The target is a class I SAM-dependent methyltransferase from Bacillota.

Target sequence: MNNSWEMKYRELKNIWGLEAEHILVQYQTMVKPGKVLDLGIGEGRNSLMFALKGHKIEGVDISETALQRCKELFTDIGCEYSLVHKELSEYEIQEQNCSLIISTWSLNFLKKTEAIQIIKEAQRGLVSGGLLYIGVFSKDDPQYQEYKAKYQEVETDSYYIPERNIIKTYFEKNELLRTIESDCEIICIKEDISLDIGHGEEHYHGALELVIRKI

Starting binder sequence: SLEGLSPEEQELVLEGRRDTLKLAFVFQTNQVREERPAAGEPPDPEIDRALDEENEQAVRDAIEFAASIQ

Predicted structure:
Amino acid sequence: MNNSWEMKYRELKNIWGLEAEHILVQYQTMVKPGKVLDLGIGEGRNSLMFALKGHKIEGVDISETALQRCKELFTDIGCEYSLVHKELSEYEIQEQNCSLIISTWSLNFLKKTEAIQIIKEAQRGLVSGGLLYIGVFSKDDPQYQEYKAKYQEVETDSYYIPERNIIKTYFEKNELLRTIESDCEIICIKEDISLDIGHGEEHYHGALELVIRKI
Amino acid sequence: SLEGLSPEEQELVLEGRRDTLKLAFVFQTNQVREERPAAGEPPDPEIDRALDEENEQAVRDAIEFAASIQ
């Protein structure tokens, strides 16, 4: 069980890239039965664990390629899912609808006012006892000072990078805490520097992670 | 692909895939718990008990499935 299972785990991780965020894994048993909404689902790495538990998954992403890979994965395990090709700013979150809402490193590509609005809408989208996970980049991110010095600030802490035609937005801890509505409570807030070994480049990210529960 | 399989055979394939991936998350859950002290997170006996129960169920389901197809 020990060495052969560790080898199998590494093989699945290497082939599929299917490691969920550690805080989602930590709090997985606090998620009530019901629908999971993943805002920026990508290839499905953060939703897969909940799909395997029998949750219905709704995923939103702008990348058709990522959604196609997510569709293949979810079909191959026979889970119930719906995938929506949309910008997050255009997606309507239904009120009191989800047991879990996830947004992992996706709101950073929106202007700050749009990101904050989605955080508030996501809180309203939770059923009673539902959880919201938010992962965003903090101002401790090494790229923050570079972008602040180099690029046009289109909103507070939102920078336009013309070479890629994208926006990068950074957050402070207290700013994120102020988005929490009166009918929600904090389960966890974590601020950290983490290594991101993403497609093609190694980068350290200053990260803020927040878990909220609707009362 | 599941083409050419009966609905019963298709469900066996899907169940096997789900069980394999559930076991991968058992290993990740254990990795996350081992890393908490270095991350400065306090232990939480209620969370740890629930994670143990979830892991034990995933292992039991996989063993029962393997026995059912012998």
């Amino acid at each position: 069980m020990n060495n052969s299972w560790e080898m199998k785990y590494r093989e699945l991780k290497n082939i599929w890239g299917l490691e969920a965020e550690h805080i989602l894994v930590q709090y997985q048993t606090m998620v009530k039965p019901g629908k999971v909404l993943d805002l920026g689902i990508g290839e499905g790495r953060n939703s897969l664990m909940f799909a395997l538990k029998g949750h219905k998954i709704e995923g939103v992403d702008i990348s058709e390629t990522a959604l196609q890979r997510c569709k293949e994965l979810f079909t191959d395990i026979g889970c119930e899912y719906s995938l929506v090709h949309k910008e997050l700013s255009e997606y309507e979150i239904q009120e009191q609808n989800c047991s879990l809402i996830i947004s992992t490193w996706s709101l950073n590509f929106l202007k700050k006012t749009e990101a904050i609005q989605i955080i508030k809408e996501a809180q309203r989208g939770l059923v009673s006892g539902g959880l919201l996970y938010i992962g965003v980049f903090s101002k401790d991110d090494p790229q923050y000072q570079e972008y602040k010095a180099k690029y046009q600030e289109v909103e507070t802490d939102s920078y336009y990078i013309p070479e890629r035609n994208i926006i990068k937005t950074y957050f402070e801890k207290n700013e994120l805490l102020r988005t929490i509505e009166s009918d929600c409570e904090i389960i966890c807030i974590k601020e950290d520097i983490s290594l991101d070994i993403g497609h093609g480049e190694e980068h350290y990210h200053g990260a803020l992670e927040l878990v909220i529960r609707k009362i | 692909s599941l083409e050419g399989l009966s609905p019963e055979e298709q469900e066996l394939v899907l169940e096997g895939r789900r069980d394999t991936l559930k076991l991968a998350f058992v290993f990740q859950t254990n990795q996350v718990r081992e890393e908490r002290p270095a991350a400065g997170e306090p232990p939480d006996p209620e969370i740890d008990r629930a994670l143990d129960e979830e892991n034990e169920q995933a292992v039991r389901d996989a063993i029962e499935f393997a026995a059912s197809i012998q």

All structures and binding outcomes here are computed, and none has been tested by experiment.

## Design 1

The binder receives phenylalanine in place of Leu21, isoleucine in place of Leu23, valine in place of Phe27 and serine in place of Leu51. Predicted affinity decreases sharply from the starting design, which remains the reference for comparison. The original side chains all touch the target, with Leu21 against its Leu48 and Leu52. The variant has no reliable pose, so the damage cannot be localized.

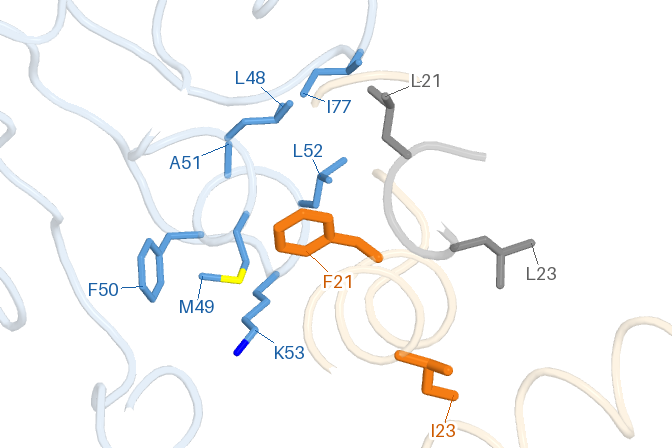
Phenylalanine in place of Leu21 and isoleucine in place of Leu23, overlaid on the reference pose near target Leu48 and Leu52, with old side chains gray, new ones orange and target residues blue. Only one of the repeated predictions is pictured each time, with dashes for its possible hydrogen bonds; the discussion ignores those that don't recur across predictions.

## Design 2

Proline in place of binder Ile47 is computed to be highly unfavorable. Ile47 lies in the second helix, against target Tyr27. Proline cannot donate a backbone hydrogen bond and may distort that helix, which could explain why no dependable complex emerges.

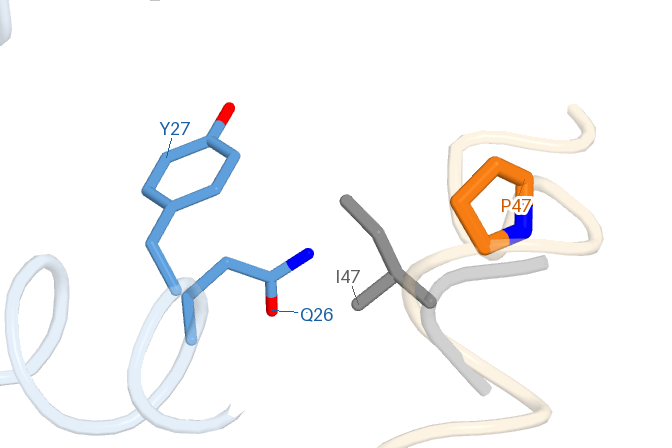
Proline in place of Ile47, overlaid on the reference pose beside target Gln26 and Tyr27.

## Design 3

The mutations are arginine in place of both Gln10 and Leu14, methionine in place of Phe27 and valine in place of Thr29. Predicted affinity is essentially unchanged, and the reference stands. Binder Arg14 hydrogen-bonds to the backbone of target Thr75, but Met27 loses the contacts with target Trp5 and Tyr9. Val29 trades a hydrogen bond to target Gln28 for contact with target Val25. Gains and losses may cancel.

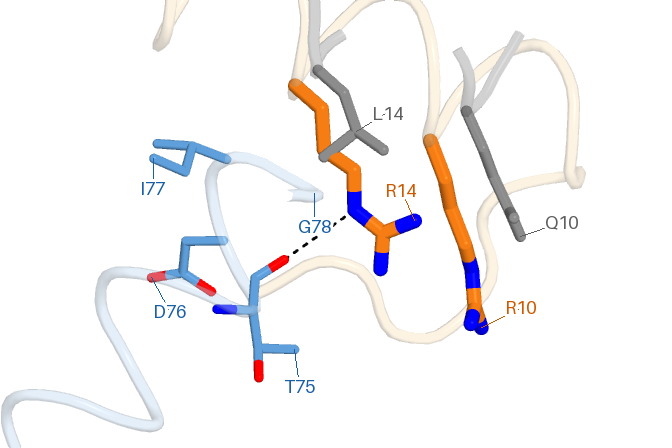
Arginine in place of Leu14 and Gln10, shown with target Thr75 through Gly78.

## Design 4

Here the binder has tryptophan in place of Arg18, valine in place of Thr20, isoleucine in place of Gln28 and aspartate in place of Ala39. The set is predicted to impair binding severely, and its placement is uncertain. In the reference, binder Arg18 and Gln28 hydrogen-bond to the backbone at target Ile77 and Ala20, respectively. Losing these anchors is a plausible cause.

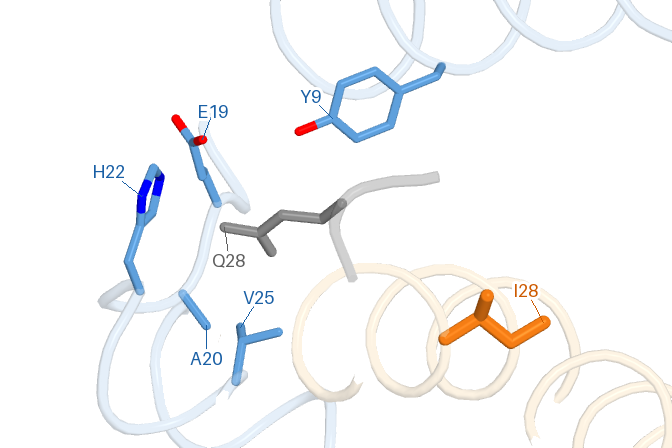
Isoleucine in place of Gln28, overlaid on the reference pose near target Tyr9, Glu19, Ala20 and Val25.

## Design 5

With arginine in place of binder Leu14 as the only mutation, predicted affinity increases, and this design becomes the reference. Arg14, in the first helix, keeps leucine's contact with target Ile77 but not with Gly78, while binder Arg17 now also rests against target Asp76. Positive charge may suit the neighborhood of that aspartate, although Arg14 forms no salt bridge. The other mutations of design 3 apparently offset this benefit.

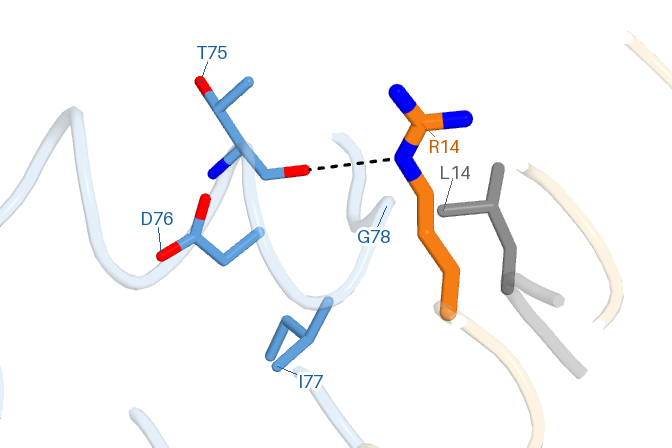
Arginine in place of Leu14, beside target Thr75 through Gly78.

## Design 6

This design combines aspartate in place of Leu23, valine in place of Phe27, aspartate in place of Glu35 and lysine in place of Glu41. Predicted affinity decreases steeply, with no trustworthy pose. Binder Leu23 and Phe27 have no stable target contact in the current reference, but Glu35 hydrogen-bonds to target His22, which aspartate may be too short to reach. Lys41 could also repel target Lys190.

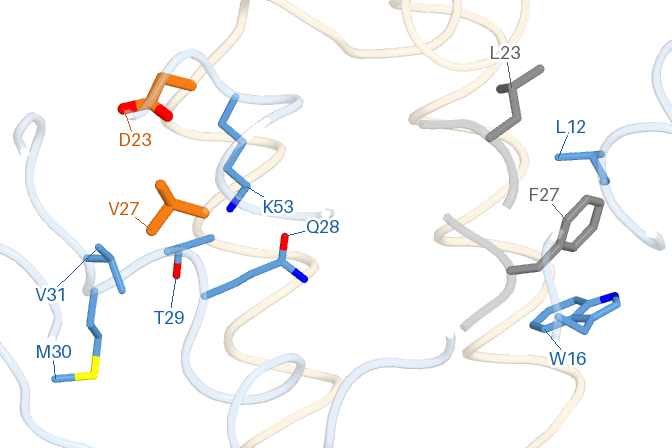
Aspartate in place of Leu23 and valine in place of Phe27, overlaid on the reference pose, with target residues including Leu12 and Trp16.

## Design 7

The binder takes leucine in place of Asp19, arginine in place of Phe25, glutamine in place of Phe27 and glutamate in place of Val32. These are computed to be strongly unfavorable, and the model cannot settle on a complex. Binder Phe25 normally covers target Leu48, Met49 and Leu52, while Val32 meets target His22, Val25 and Gln26. Burying charges at these largely nonpolar contacts is probably costly.

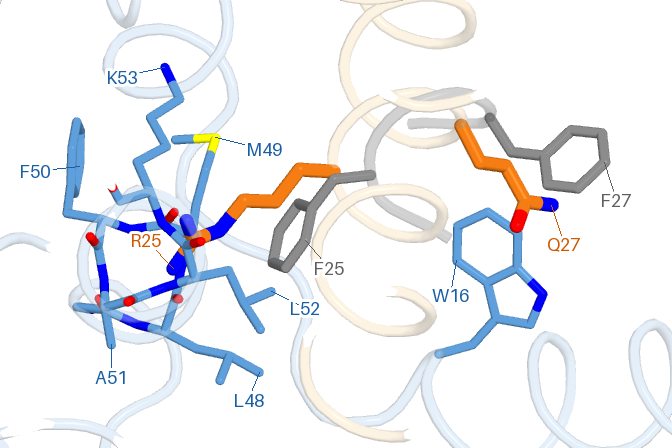
Arginine in place of Phe25 and glutamine in place of Phe27, overlaid on the reference pose near target Leu48, Met49 and Leu52.

## Design 8

Phenylalanine in place of Ala24, glutamate in place of Gln31, glutamine in place of Leu51 and isoleucine in place of Ala58 are together predicted to improve binding. This design becomes the reference.

Whereas binder Ala24 only grazes target Leu12, Phe24 reaches target Tyr9, Leu12, Lys13, Leu18 and Glu19, apparently filling unused space. Binder Glu31 gains a hydrogen bond to target Tyr9 and a salt bridge to Lys13, despite the like charge of target Glu19 nearby. Gln51 exchanges contact with target Gln28 for a hydrogen bond to the backbone of target Gln26, and Ile58 makes no lasting contact. The individual contributions cannot be separated.

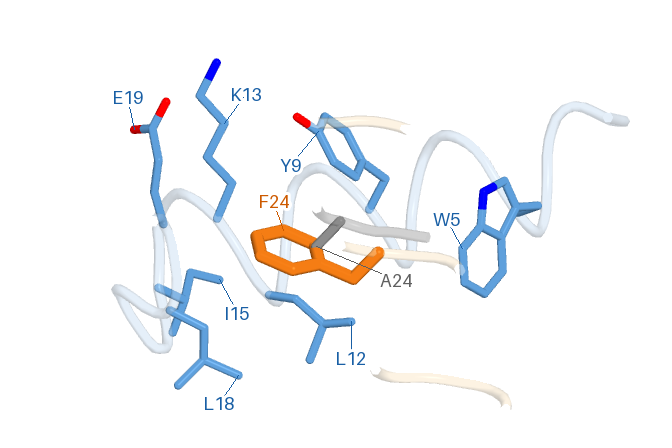
Phenylalanine in place of Ala24, among target Tyr9, Leu12, Lys13, Leu18 and Glu19.

## Design 9

The binder carries methionine in place of Arg18, isoleucine in place of both Phe25 and Val32, and threonine in place of Glu35. Predicted affinity decreases greatly, and no credible pose is found. Methionine cannot reproduce Arg18's hydrogen bond to target Ile77, and isoleucine may cover target Leu48, Met49 and Leu52 less fully than the phenyl ring does.

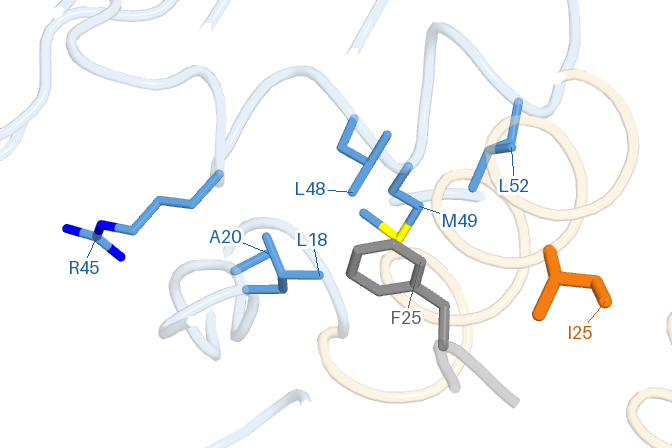
Isoleucine in place of Phe25, overlaid on the reference pose near target Leu48, Met49 and Leu52.

## Design 10

Tyrosine in place of Arg17, arginine in place of Leu21, tryptophan in place of Phe27 and leucine in place of Ile47 are predicted to impair binding markedly. Binder Tyr17 touches target Ile77 but forfeits the salt bridge and hydrogen bond to Asp76. Arg21 brings a charge against target Trp16, Leu48 and Leu52. Both changes may outweigh the nonpolar contacts made by binder Trp27 and Leu47.

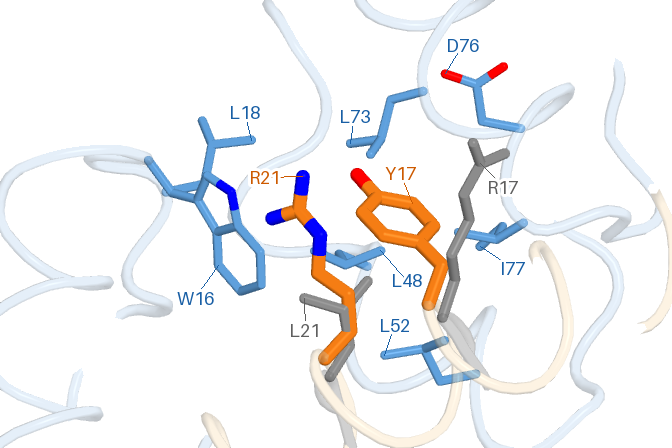
Arginine in place of Leu21 and tyrosine in place of Arg17, near target Trp16, Leu48, Leu52, Asp76 and Ile77.

## Design 11

Leucine in place of binder Phe27 is computed to be about neutral, so the reference is retained. In that reference, Phe27 touches target Met1, Trp5 and Tyr9, and leucine loses only Trp5. An aromatic ring seems dispensable here.

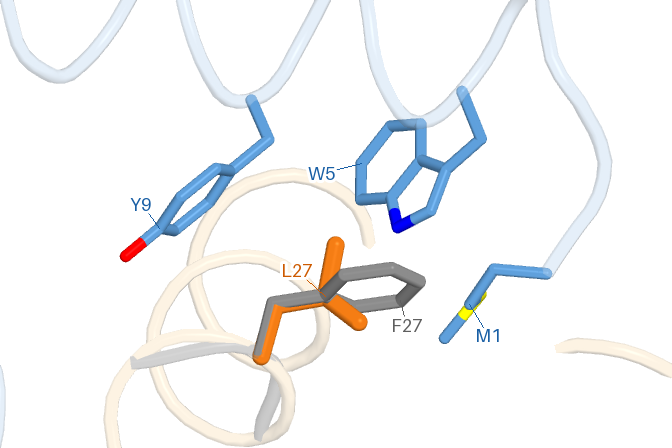
Leucine in place of Phe27, beside target Met1, Trp5 and Tyr9.

## Design 12

Leucine in place of Phe27 returns, with isoleucine in place of Thr20, alanine in place of Pro37 and aspartate in place of Glu54. The combination is computed to be favorable and becomes the reference.

The contacts do not readily explain why. Binder Ile20 loses threonine's contact with target Trp5, Leu27 keeps only Tyr9, and Asp54 preserves the salt bridge to target Lys53. Ala37 has no stable target contact, but removing proline may regularize the first helix, where neighboring Arg36 now meets target Gln26. Since Leu27 alone is neutral, the gain probably requires at least one of the other mutations.

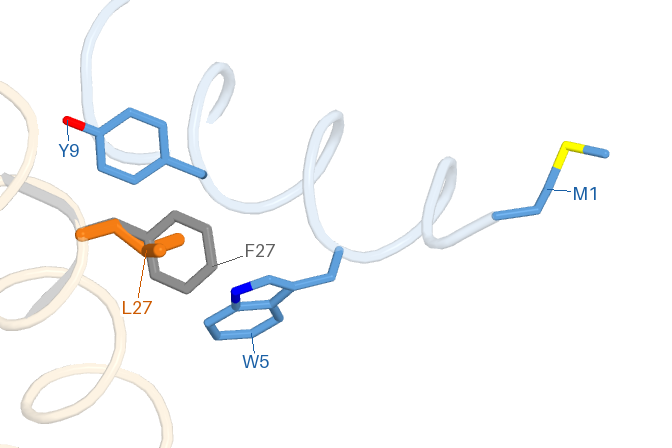
Leucine in place of Phe27 in this design, shown with target Met1, Trp5 and Tyr9.

## Design 13

With alanine in place of Arg14, leucine in place of Lys22 and arginine in place of both Val32 and Ala50, predicted affinity decreases substantially. Binder Arg32 gains a hydrogen bond to target Gln26, but leaves Val25 and approaches target Lys190, where repulsion is likely. Ala14 still touches target Ile77, yet binder Arg17 loses its hydrogen bond to the Asp76 backbone.

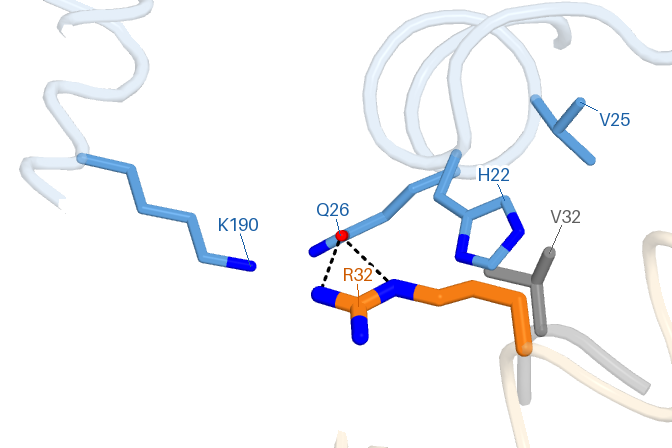
Arginine in place of Val32, near target His22, Val25, Gln26 and Lys190.

## Design 14

The mutations are lysine in place of Arg18, isoleucine in place of both Val32 and Glu35, and threonine in place of Ile47. They are predicted to impair binding heavily. Binder Lys18 still lies against target Leu52 and Ile77 but loses the backbone hydrogen bond, suggesting that charge alone cannot replace arginine. Ile35 gives up the hydrogen bond to target His22, and Thr47 leaves target Tyr27. Ile32 keeps valine's contacts.

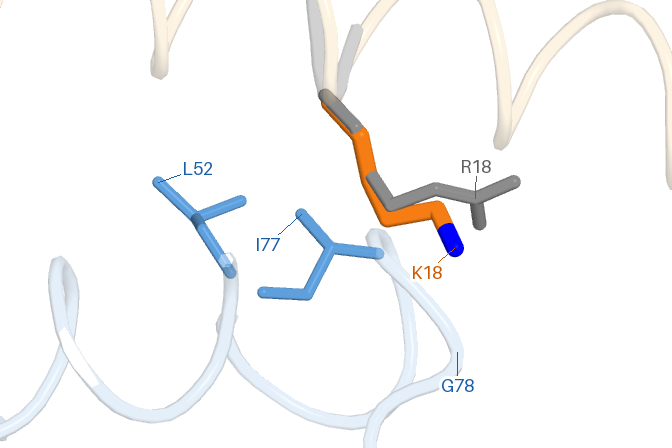
Lysine in place of Arg18, beside target Leu52, Ile77 and Gly78.

## Design 15

This binder has methionine in place of Phe24, histidine in place of Gln28, aspartate in place of Thr29 and phenylalanine in place of Arg36. The result is computed to be very unfavorable. Met24 reaches only target Leu12 and Trp16, abandoning most of the ring's partners. His28 keeps the hydrogen bond to target Ala20 but leaves Val25, and Asp29 loses the hydrogen bond to target Gln28. Phe36 adds contacts with target His22 and Ile23, apparently too little to compensate.

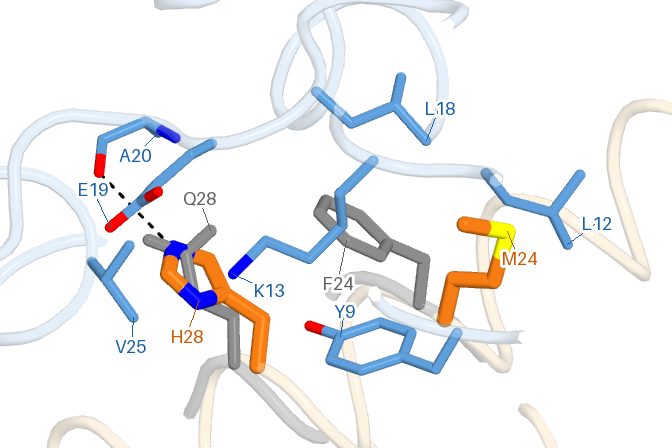
Methionine in place of Phe24 and histidine in place of Gln28, near target Tyr9, Leu12, Glu19, Ala20 and Val25.

## Design 16

Tryptophan in place of Arg14, valine in place of Leu23, leucine in place of Phe25 and tyrosine in place of Leu27 cause a large decrease in predicted affinity. The pose is unresolved, so the cause is uncertain. As in designs 7 and 9, however, the binder loses the Phe25 ring that covers target Leu48, Met49 and Leu52.

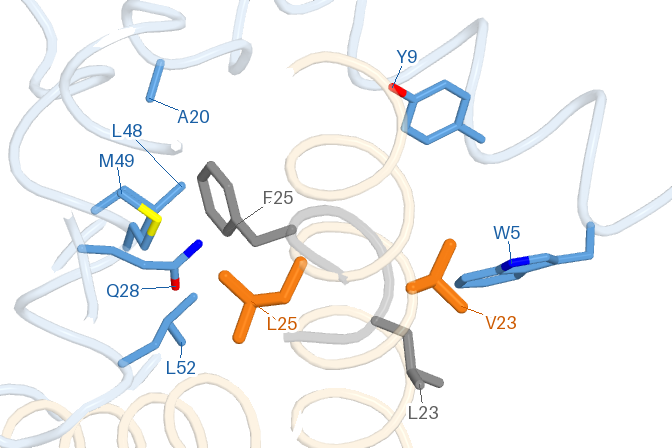
Leucine in place of Phe25 and valine in place of Leu23, overlaid on the reference pose near target Trp5, Leu48, Met49 and Leu52.

## What the predictions favor

Design 12, which also carries the mutations of designs 5 and 8, is the best overall. Its interface is confidently modelled, and its predicted affinity is far above that of the start.

Final binder sequence: SLEGLSPEEQELVREGRRDILKLFFVLQTNEVREERAAAGEPPDPEIDRAQDEDNEQIVRDAIEFAASIQ

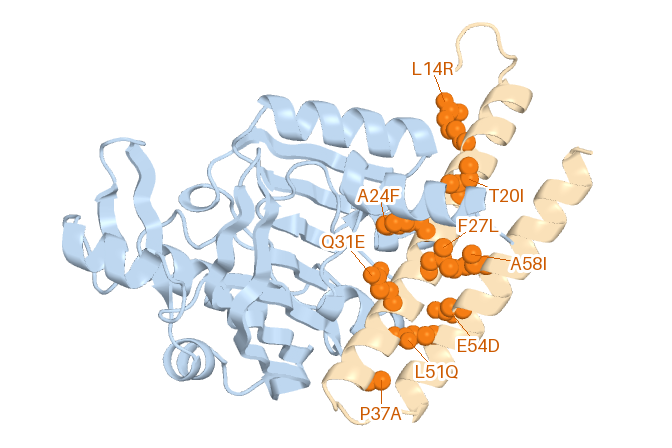
The final complex, with the target pale blue, the binder pale orange and side chains that differ from the start as orange spheres.

The predictions favor a nonpolar core on the binder's first helix: Leu21 and Phe25 against target Leu48 and Leu52, Phe24 between target Tyr9 and Leu18, and a compact Val32 against target Val25. Position 27 accepts leucine or phenylalanine.

Around this core, they favor binder arginines 14, 17 and 18 near target Asp76 and Ile77, and glutamates 31 and 35 facing target Lys13 and His22, respectively. Binder Gln28 and Gln51 supply hydrogen bonds to the target backbone. On the second helix, Ile47 meets target Tyr27, and an acidic residue at 54 pairs with target Lys53.

The predictions disfavor proline at binder position 47. Less certainly, because these mutations come only in groups, they argue against charges at 21, 25 or 32, against giving up the rings at 24 and 25, and against losing the hydrogen bonds of Arg17, Arg18 and Glu35.